# Shaping a minibinder against a nematode Toll-like receptor 4

The starting design is a 68-residue minibinder that lays one strand alongside a strand of its target and rests a helix next to it. The target is Toll-like receptor 4 from Bursaphelenchus xylophilus, possibly just one domain of it.

Target sequence: LITSIASSPRAQDVRTLIFHCSEPLGHVLATPASPIEELTLSNCGISSITIGKSHTGTALKHLDLSKNNLTTVPYFGYLPELTELDLADNSIRSIREGSFTFNEKLETIDLSRNNIKRIELNAFERPLKKITLDENLKVVCDKDWPLFLRYATKNNVEWSLPGSNDVQCDSE

Starting binder sequence: MEIELYINPNASKEKVDEIMEYISKFTKKNGVRTITLIVDKESDGKIVLKEGEKELELSVEEFKKLLE

The predicted pose of the binder on its target:
Amino acid sequence: LITSIASSPRAQDVRTLIFHCSEPLGHVLATPASPIEELTLSNCGISSITIGKSHTGTALKHLDLSKNNLTTVPYFGYLPELTELDLADNSIRSIREGSFTFNEKLETIDLSRNNIKRIELNAFERPLKKITLDENLKVVCDKDWPLFLRYATKNNVEWSLPGSNDVQCDSE
Amino acid sequence: MEIELYINPNASKEKVDEIMEYISKFTKKNGVRTITLIVDKESDGKIVLKEGEKELELSVEEFKKLLE
């Protein structure tokens, strides 16, 4: 596991960790400690990730988990400073209620190119500035889709899902 | 200046923590804020320092001596 690198209390001037993986990592435990502000684990074959609690504090603002094999949204409650989250190009199927309850500073989420078919009521409890949903067209067929639209309108959320008006939903 | 660390995905926590301690000393001295980690089981234990077109490839032991 690569968790040791992200948890080192002695990386006092390092703000950015970028991983380049020649092999899939599978299951990752990461504890990004202060002063790390950016962590890129893109295209690393990650099937699941656990974000551990740092005893020395956390400063992570930008987390890039794009281009992995995630099927669910990981728990990010130990990242209270998180402002940008990239989950694009995974296999996430839904956004559950409370997924971001503890991410009070979160502003943008990229969920493009997933397999999202449902966004639950209160999935996004706080007003985000931007949510990118490109290439998750089946989400518009879910009974809760109008609730997302009301949330986005009420909170002036910038969001995108090109082609959503042309979706033919399964009658079954 | 850029610093790249080649690590084995199965490296022990103790080995990684030790290497990162030295990297932190280097980055603090030289004002480097970004570390690129190359996860590669065949090249483990290599540090590459890049400045422009010049590269200096060091073993972990050579890197440690640079900082002592």

All structures and effects here are computed, coming from comparisons of predicted interfaces rather than from measurement.

The binder's second strand and the loop before it, from Arg33 to Val39, form backbone hydrogen bonds along the target's Arg15 to Ser22. The binder's first helix covers the target's Ile5 and reaches the loop holding its Arg10 and Asp13. Each mutant is built on the baseline, the best design so far, and compared with it.

## The paired strand and the helix beside it

What happens when two residues of the binder's strand change, isoleucine 35 to leucine and isoleucine 38 to phenylalanine? Computed binding goes up sharply, and this mutant becomes the baseline. Leu35 keeps the old contacts with the target's Val14 and Leu17, while Phe38 lies against the target's His20, which isoleucine only grazed. The broad ring may cover histidine better, but neither mutation is tested alone.

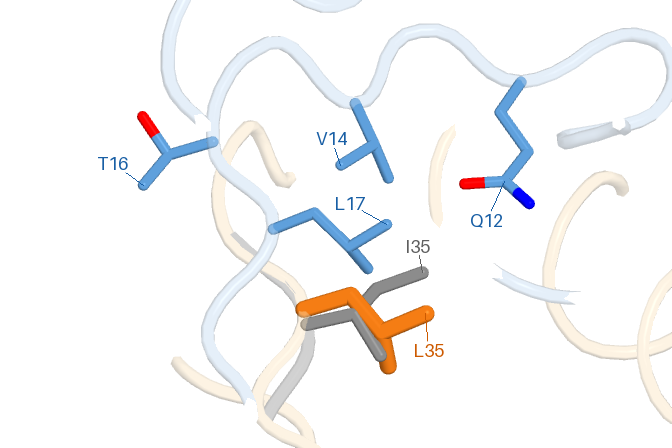
Isoleucine 35 to leucine near the target's Val14 and Leu17, with the old side chain gray, the new one orange and target residues blue. Here and below, any dashes link polar atoms that lie close in one sampled model; the discussion ignores those that don't recur across predictions.

How about leucine 37 to isoleucine in the strand, with lysine 41 to arginine just beyond it? Computed binding holds about level, so the baseline stays. Ile37 meets the same target residues, Ile5, Leu17 and Phe19. Arg41 forms a salt bridge with the target's Glu23, but the pair brings no net gain.

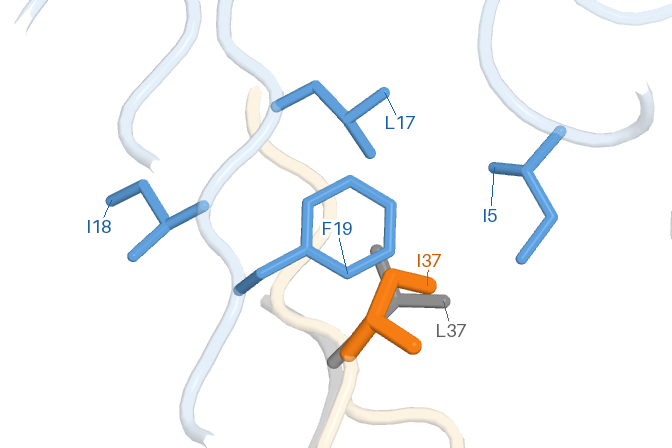
Leucine 37 to isoleucine, with the target's Ile5, Leu17 and Phe19.

Does it matter if the helix takes lysine 28 to arginine and the strand phenylalanine 38 to arginine? Computed binding hardly moves, and neither is kept. Arg28 adds a salt bridge to the target's Asp13, and Arg38 still rests on the target's His20. Arginine's long, flat-ended side chain may stand in for the ring.

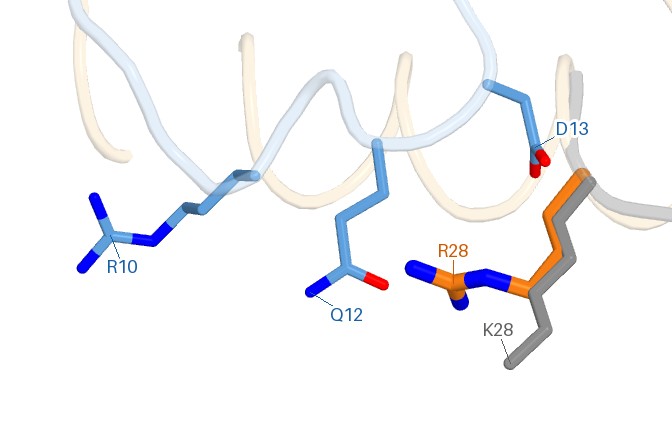
Lysine 28 to arginine, with the target's Arg10, Gln12 and Asp13.

What follows from lysine 13 to tyrosine and aspartate 17 to leucine in the helix, plus valine 39 to tyrosine in the strand? Computed binding goes down steeply. Position 13 stays unengaged, and Leu17 leans on the target's Arg10. Tyr39 keeps the target's Phe19 and reaches its Ile5 and Leu25, but loses its Cys21, while the binder's Leu37 comes off that Ile5. The ring may crowd this nonpolar patch, though the mutations cannot be separated.

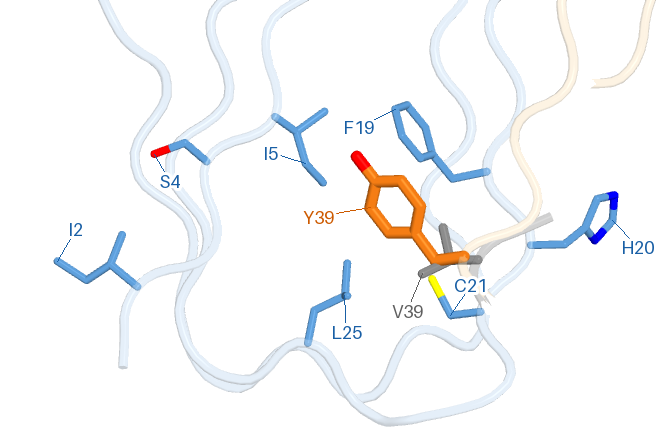
Valine 39 to tyrosine among the target's Ile5, Phe19, Cys21 and Leu25.

And aspartate 40 to tyrosine alone, at the strand's end? Computed binding goes down. Both residues touch the target's Ser22, and tyrosine removes a negative charge near the target's Glu23, which ought to help. The contacts do not explain the loss.

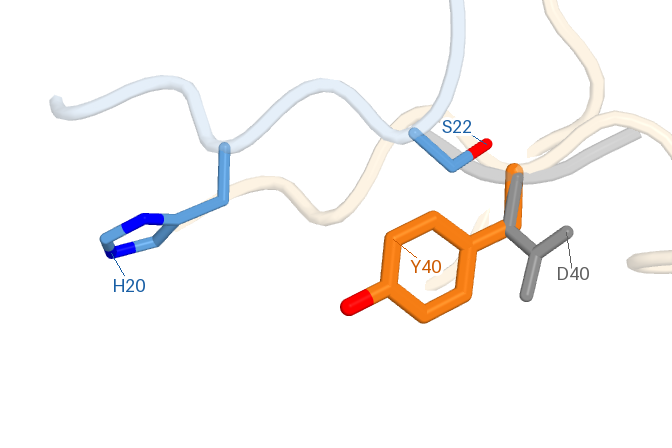
Aspartate 40 to tyrosine beside the target's His20 and Ser22.

## The loop leading into the strand

Suppose the loop takes valine 32 to tyrosine and arginine 33 to tyrosine, and the strand valine 39 to threonine: what then? Computed binding goes down a long way. Tyr32 gains contact with the target's Asp13, Arg15 and Pro35, while the backbone bonds of position 33 shift from the target's Arg15 and Thr16 to its Asp13 and Arg15. Thr39 hydrogen-bonds to the target's Ser22 but leaves its Phe19 and Cys21. Either the shifted loop or the lost nonpolar contact could be responsible.

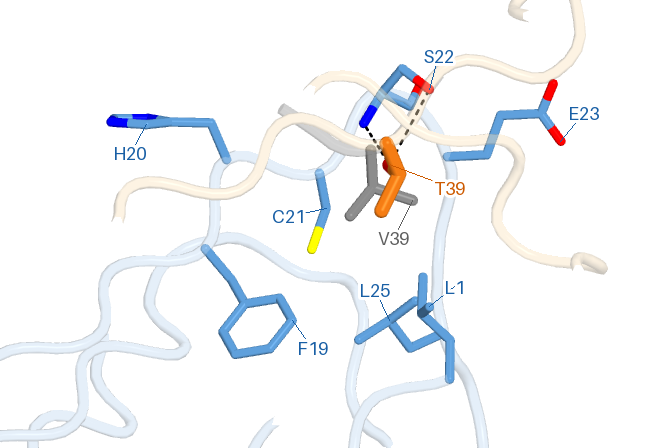
Valine 39 to threonine, with the target's Phe19, Cys21 and Ser22.

Where do threonine 34 to glutamine and threonine 36 to tryptophan, both in the strand, leave things? Computed binding goes down by a wide margin. Gln34 extends from the target's Thr16 to its Ile18, and Trp36 from that Ile18 to its His20, so the added contacts do not account for the drop. Threonine's branched side chain favors strands, and losing both may loosen this one.

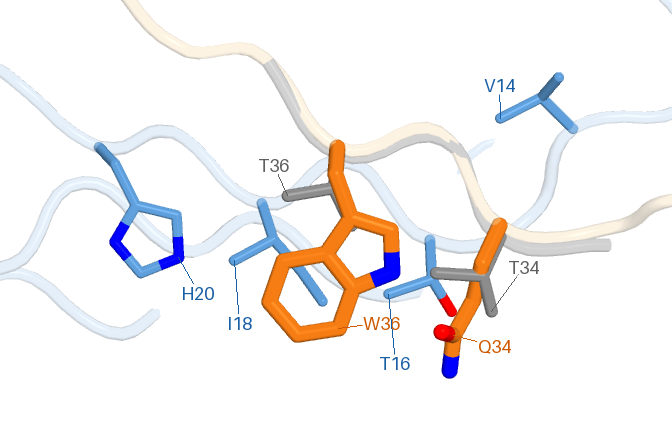
Threonine 34 to glutamine and threonine 36 to tryptophan, with the target's Thr16, Ile18 and His20.

What does arginine 33 to tryptophan do by itself in the loop? It sends computed binding far down. Trp33 keeps the backbone bonds and the contact with the target's Arg15, and it removes a positive charge next to that residue. Elsewhere, the binder's Thr27 slips off the target's Val14 and its Asp40 off the target's Ser22. Arginine may help seat the loop, despite the neighboring like charge.

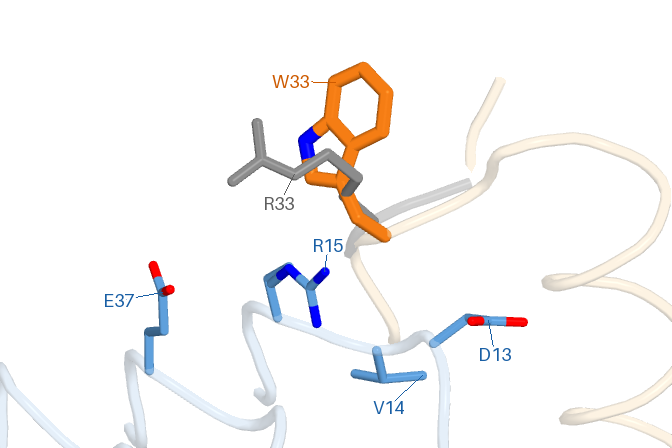
Arginine 33 to tryptophan near the target's Asp13, Arg15 and Glu37.

What if the mutation is arginine 33 to alanine, paired with leucine 35 to isoleucine? Computed binding again goes down heavily. Ala33 keeps its backbone bonds but is too short to lie against the target's Arg15, and Ile35 makes the same contacts as leucine. The tryptophan mutant makes the missing arginine a suspect, although undoing Leu35 may also contribute.

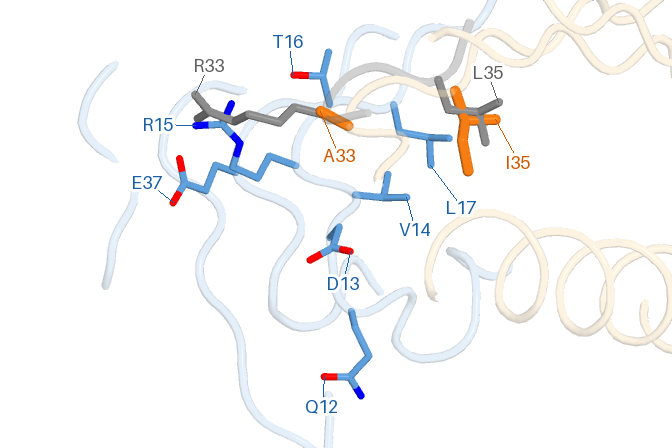
Leucine 35 to isoleucine and arginine 33 to alanine, with the target's Val14, Arg15 and Leu17.

## Where the helix and strand meet the target

How does the helix respond to lysine 13 to glutamine and valine 16 to leucine? Computed binding goes down. Gln13 gains a hydrogen bond to the target's Ser4, where lysine had no lasting partner, and Leu16 touches the target's Ile5 as valine did. Nothing in these contacts explains the decline.

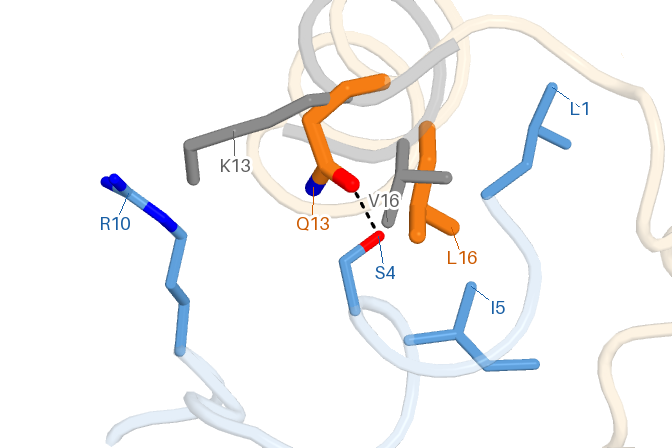
Valine 16 to leucine and lysine 13 to glutamine, with the target's Ser4 and Ile5.

What comes of lysine 13 to arginine and aspartate 17 to glutamate in the helix, with leucine 35 to phenylalanine in the strand? Computed binding goes down drastically, and the binder can no longer be placed reliably. The helix mutations preserve charge at positions that had little contact. A ring may fit poorly where Leu35 met the target's Val14 and Leu17, but without a dependable structure this is a guess.

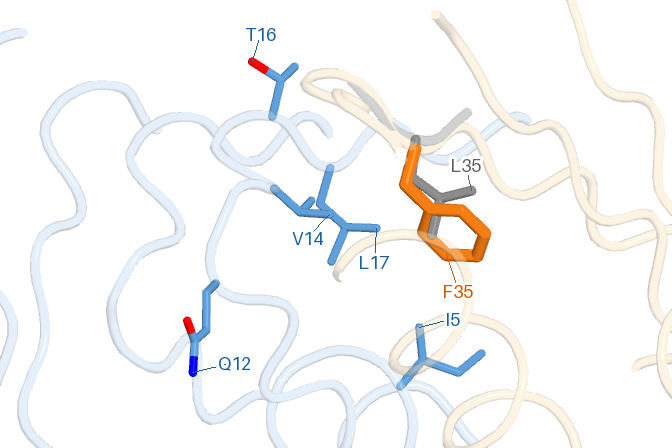
Leucine 35 to phenylalanine, with the target's Val14, Thr16 and Leu17.

What about a lone strand mutation, valine 39 to leucine? Computed binding goes up, making this the new baseline. Leu39 keeps the backbone bonds and the contacts with the target's Phe19 and Cys21, and also reaches its Leu1 and Leu25. Leucine probably fills this nonpolar patch more fully than valine, without tyrosine's bulk or threonine's polarity.

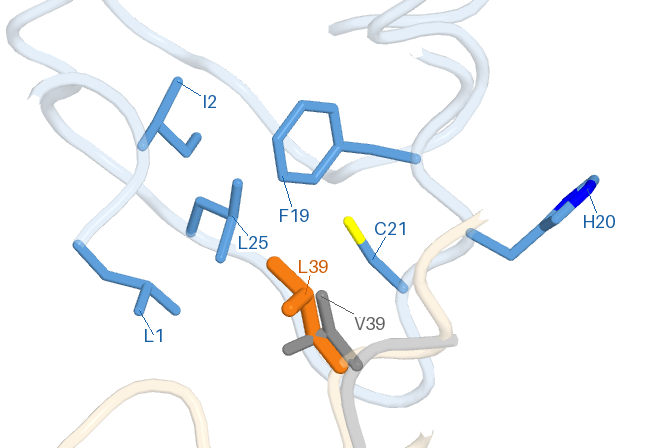
Valine 39 to leucine among the target's Leu1, Phe19, Cys21 and Leu25.

How does the design fare with threonine 27 to arginine in the helix, and threonine 34 to valine and leucine 37 to tyrosine in the strand? Computed binding goes down severely, with no trustworthy arrangement of the complex. In the baseline, Thr27 touches the target's Val14, Thr34 its Thr16, and Leu37 its Ile5 and Phe19. Arginine or tyrosine could overfill these sites, but the cause is uncertain.

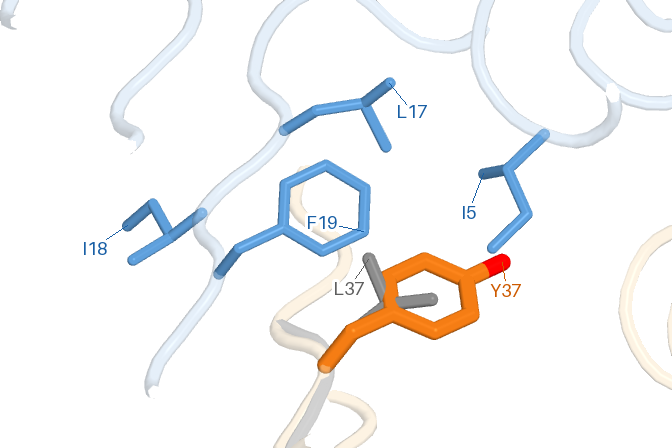
Leucine 37 to tyrosine, with the target's Ile5, Leu17 and Phe19.

Does glutamate 55 to alanine, in the binder's fourth strand, make a difference? Computed binding is essentially unchanged, and the baseline stands. Neither side chain has a lasting contact with the target, which probably explains the indifference.

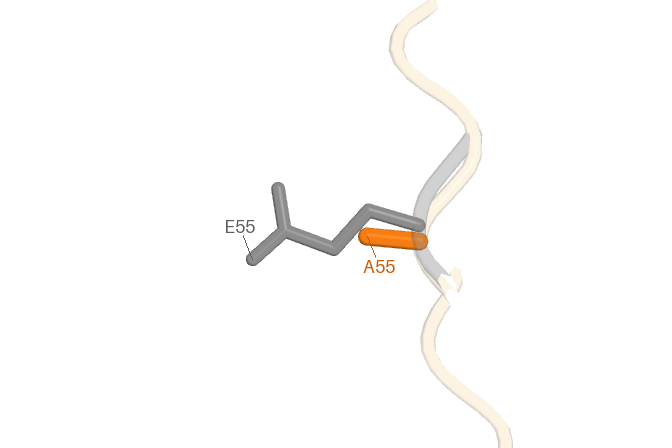
Glutamate 55 to alanine, with no target residue near enough to draw.

What results from methionine 20 to glutamine in the helix, leucine 35 to tyrosine in the strand and lysine 41 to methionine after it? Computed binding goes down markedly. Met20 lay against the target's Ile5 and Ser8, whereas polar Gln20 only brushes that Ile5. Tyr35 still meets the target's Leu17, and Met41 touches the target's Glu23 but loses the charge and a backbone bond to it. Any of these could contribute.

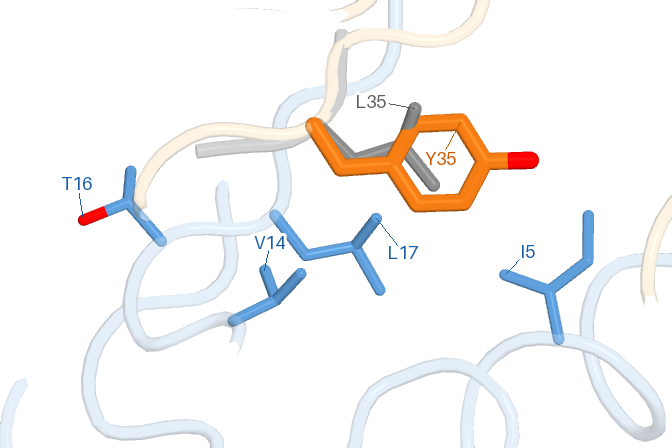
Leucine 35 to tyrosine, with the target's Ile5, Val14 and Leu17.

## Along the face of the helix

And if the only mutation is methionine 20 to tyrosine? Computed binding goes down. Tyr20 touches the target's Ile5 and Ser8 just as methionine does, so the contacts offer no clear reason. A flexible, nonpolar chain may suit this spot better than a rigid ring or glutamine's amide.

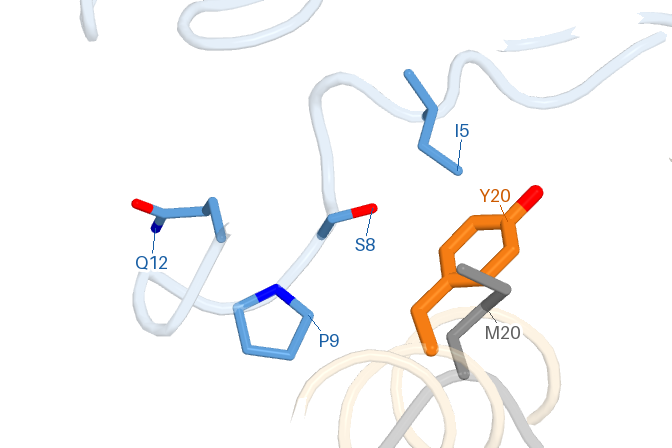
Methionine 20 to tyrosine, with the target's Ile5, Ser8 and Pro9.

What is the effect of serine 24 to glycine in the helix, with leucine 37 to alanine and aspartate 40 to serine in the strand? Computed binding goes up, and all three enter the baseline. Gly24, like serine before it, only skims the target. Ala37 gives up the target's Ile5 but keeps its Phe19 and the backbone bonds. Ser40 loosens contact with the target's Ser22 and removes the like charge near its Glu23, while the binder's Glu21 now meets the target's Arg10. Smaller side chains may let the surfaces settle together, though no single mutation can take the credit.

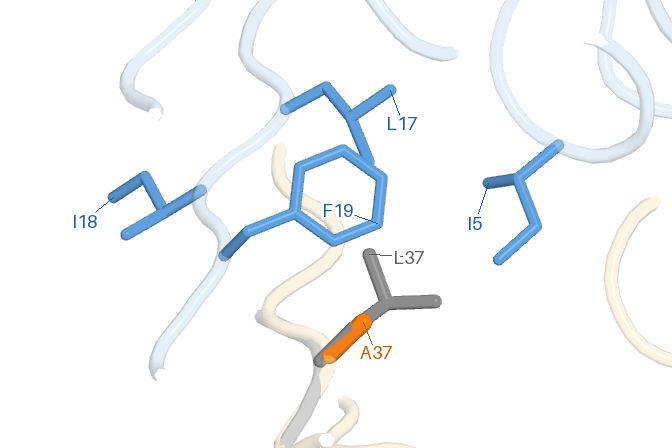
Leucine 37 to alanine, with the target's Ile5, Leu17 and Phe19.

How does threonine 27 to isoleucine play out in the helix? Computed binding goes down, so threonine stays. Ile27 keeps the target's Val14 and adds its Ala11 and Asp13. Pressing a larger nonpolar group against this partly charged loop may cost more than it gains.

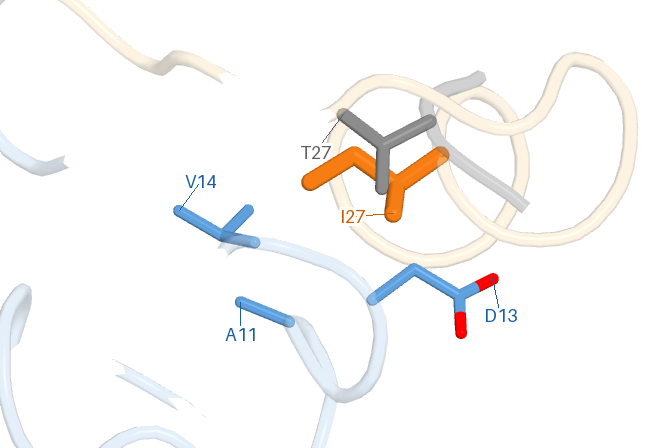
Threonine 27 to isoleucine beside the target's Ala11, Asp13 and Val14.

## The whole interface

The best design carries Gly24, Leu35, Ala37, Phe38, Leu39 and Ser40. Its computed binding is far above the starting design's, and its interface is predicted with confidence.

Final binder sequence: MEIELYINPNASKEKVDEIMEYIGKFTKKNGVRTLTAFLSKESDGKIVLKEGEKELELSVEEFKKLLE

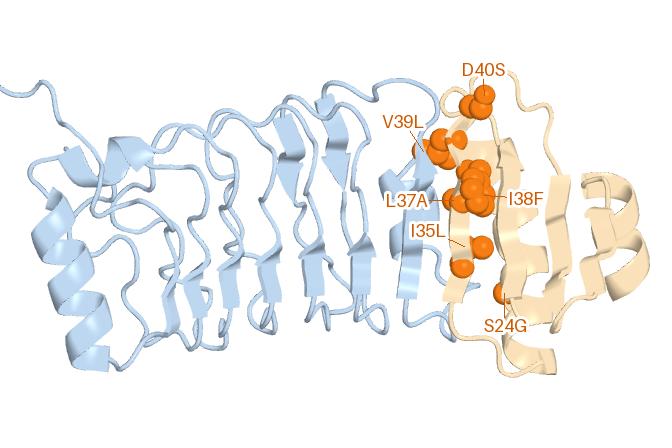
The final complex, with the target pale blue, the binder pale orange and side chains that differ from the start as orange spheres.

The predictions favor a binder strand whose positions 33, 35, 37 and 39 pair backbone to backbone with the target's Arg15 to Ser22. Leucine suits position 39, against the target's Leu1, Phe19, Cys21 and Leu25, and position 35, against its Val14 and Leu17. Position 37 needs no more than alanine, at least alongside Gly24 and Ser40. The predictions also favor arginine at 33, threonines at 34 and 36, and phenylalanine, or perhaps arginine, at 38 over the target's His20. On the helix, they prefer flexible Met20 against the target's Ile5 and compact Thr27 against its Val14.

The main thing to avoid is excess bulk: every mutant with an aromatic ring at binder position 20, 33, 35, 36, 37, 39 or 40 has lower computed binding, though many carry other mutations too. Extra salt bridges at the edges bring no clear predicted gain, and a nearby like charge is not reason enough to replace a residue.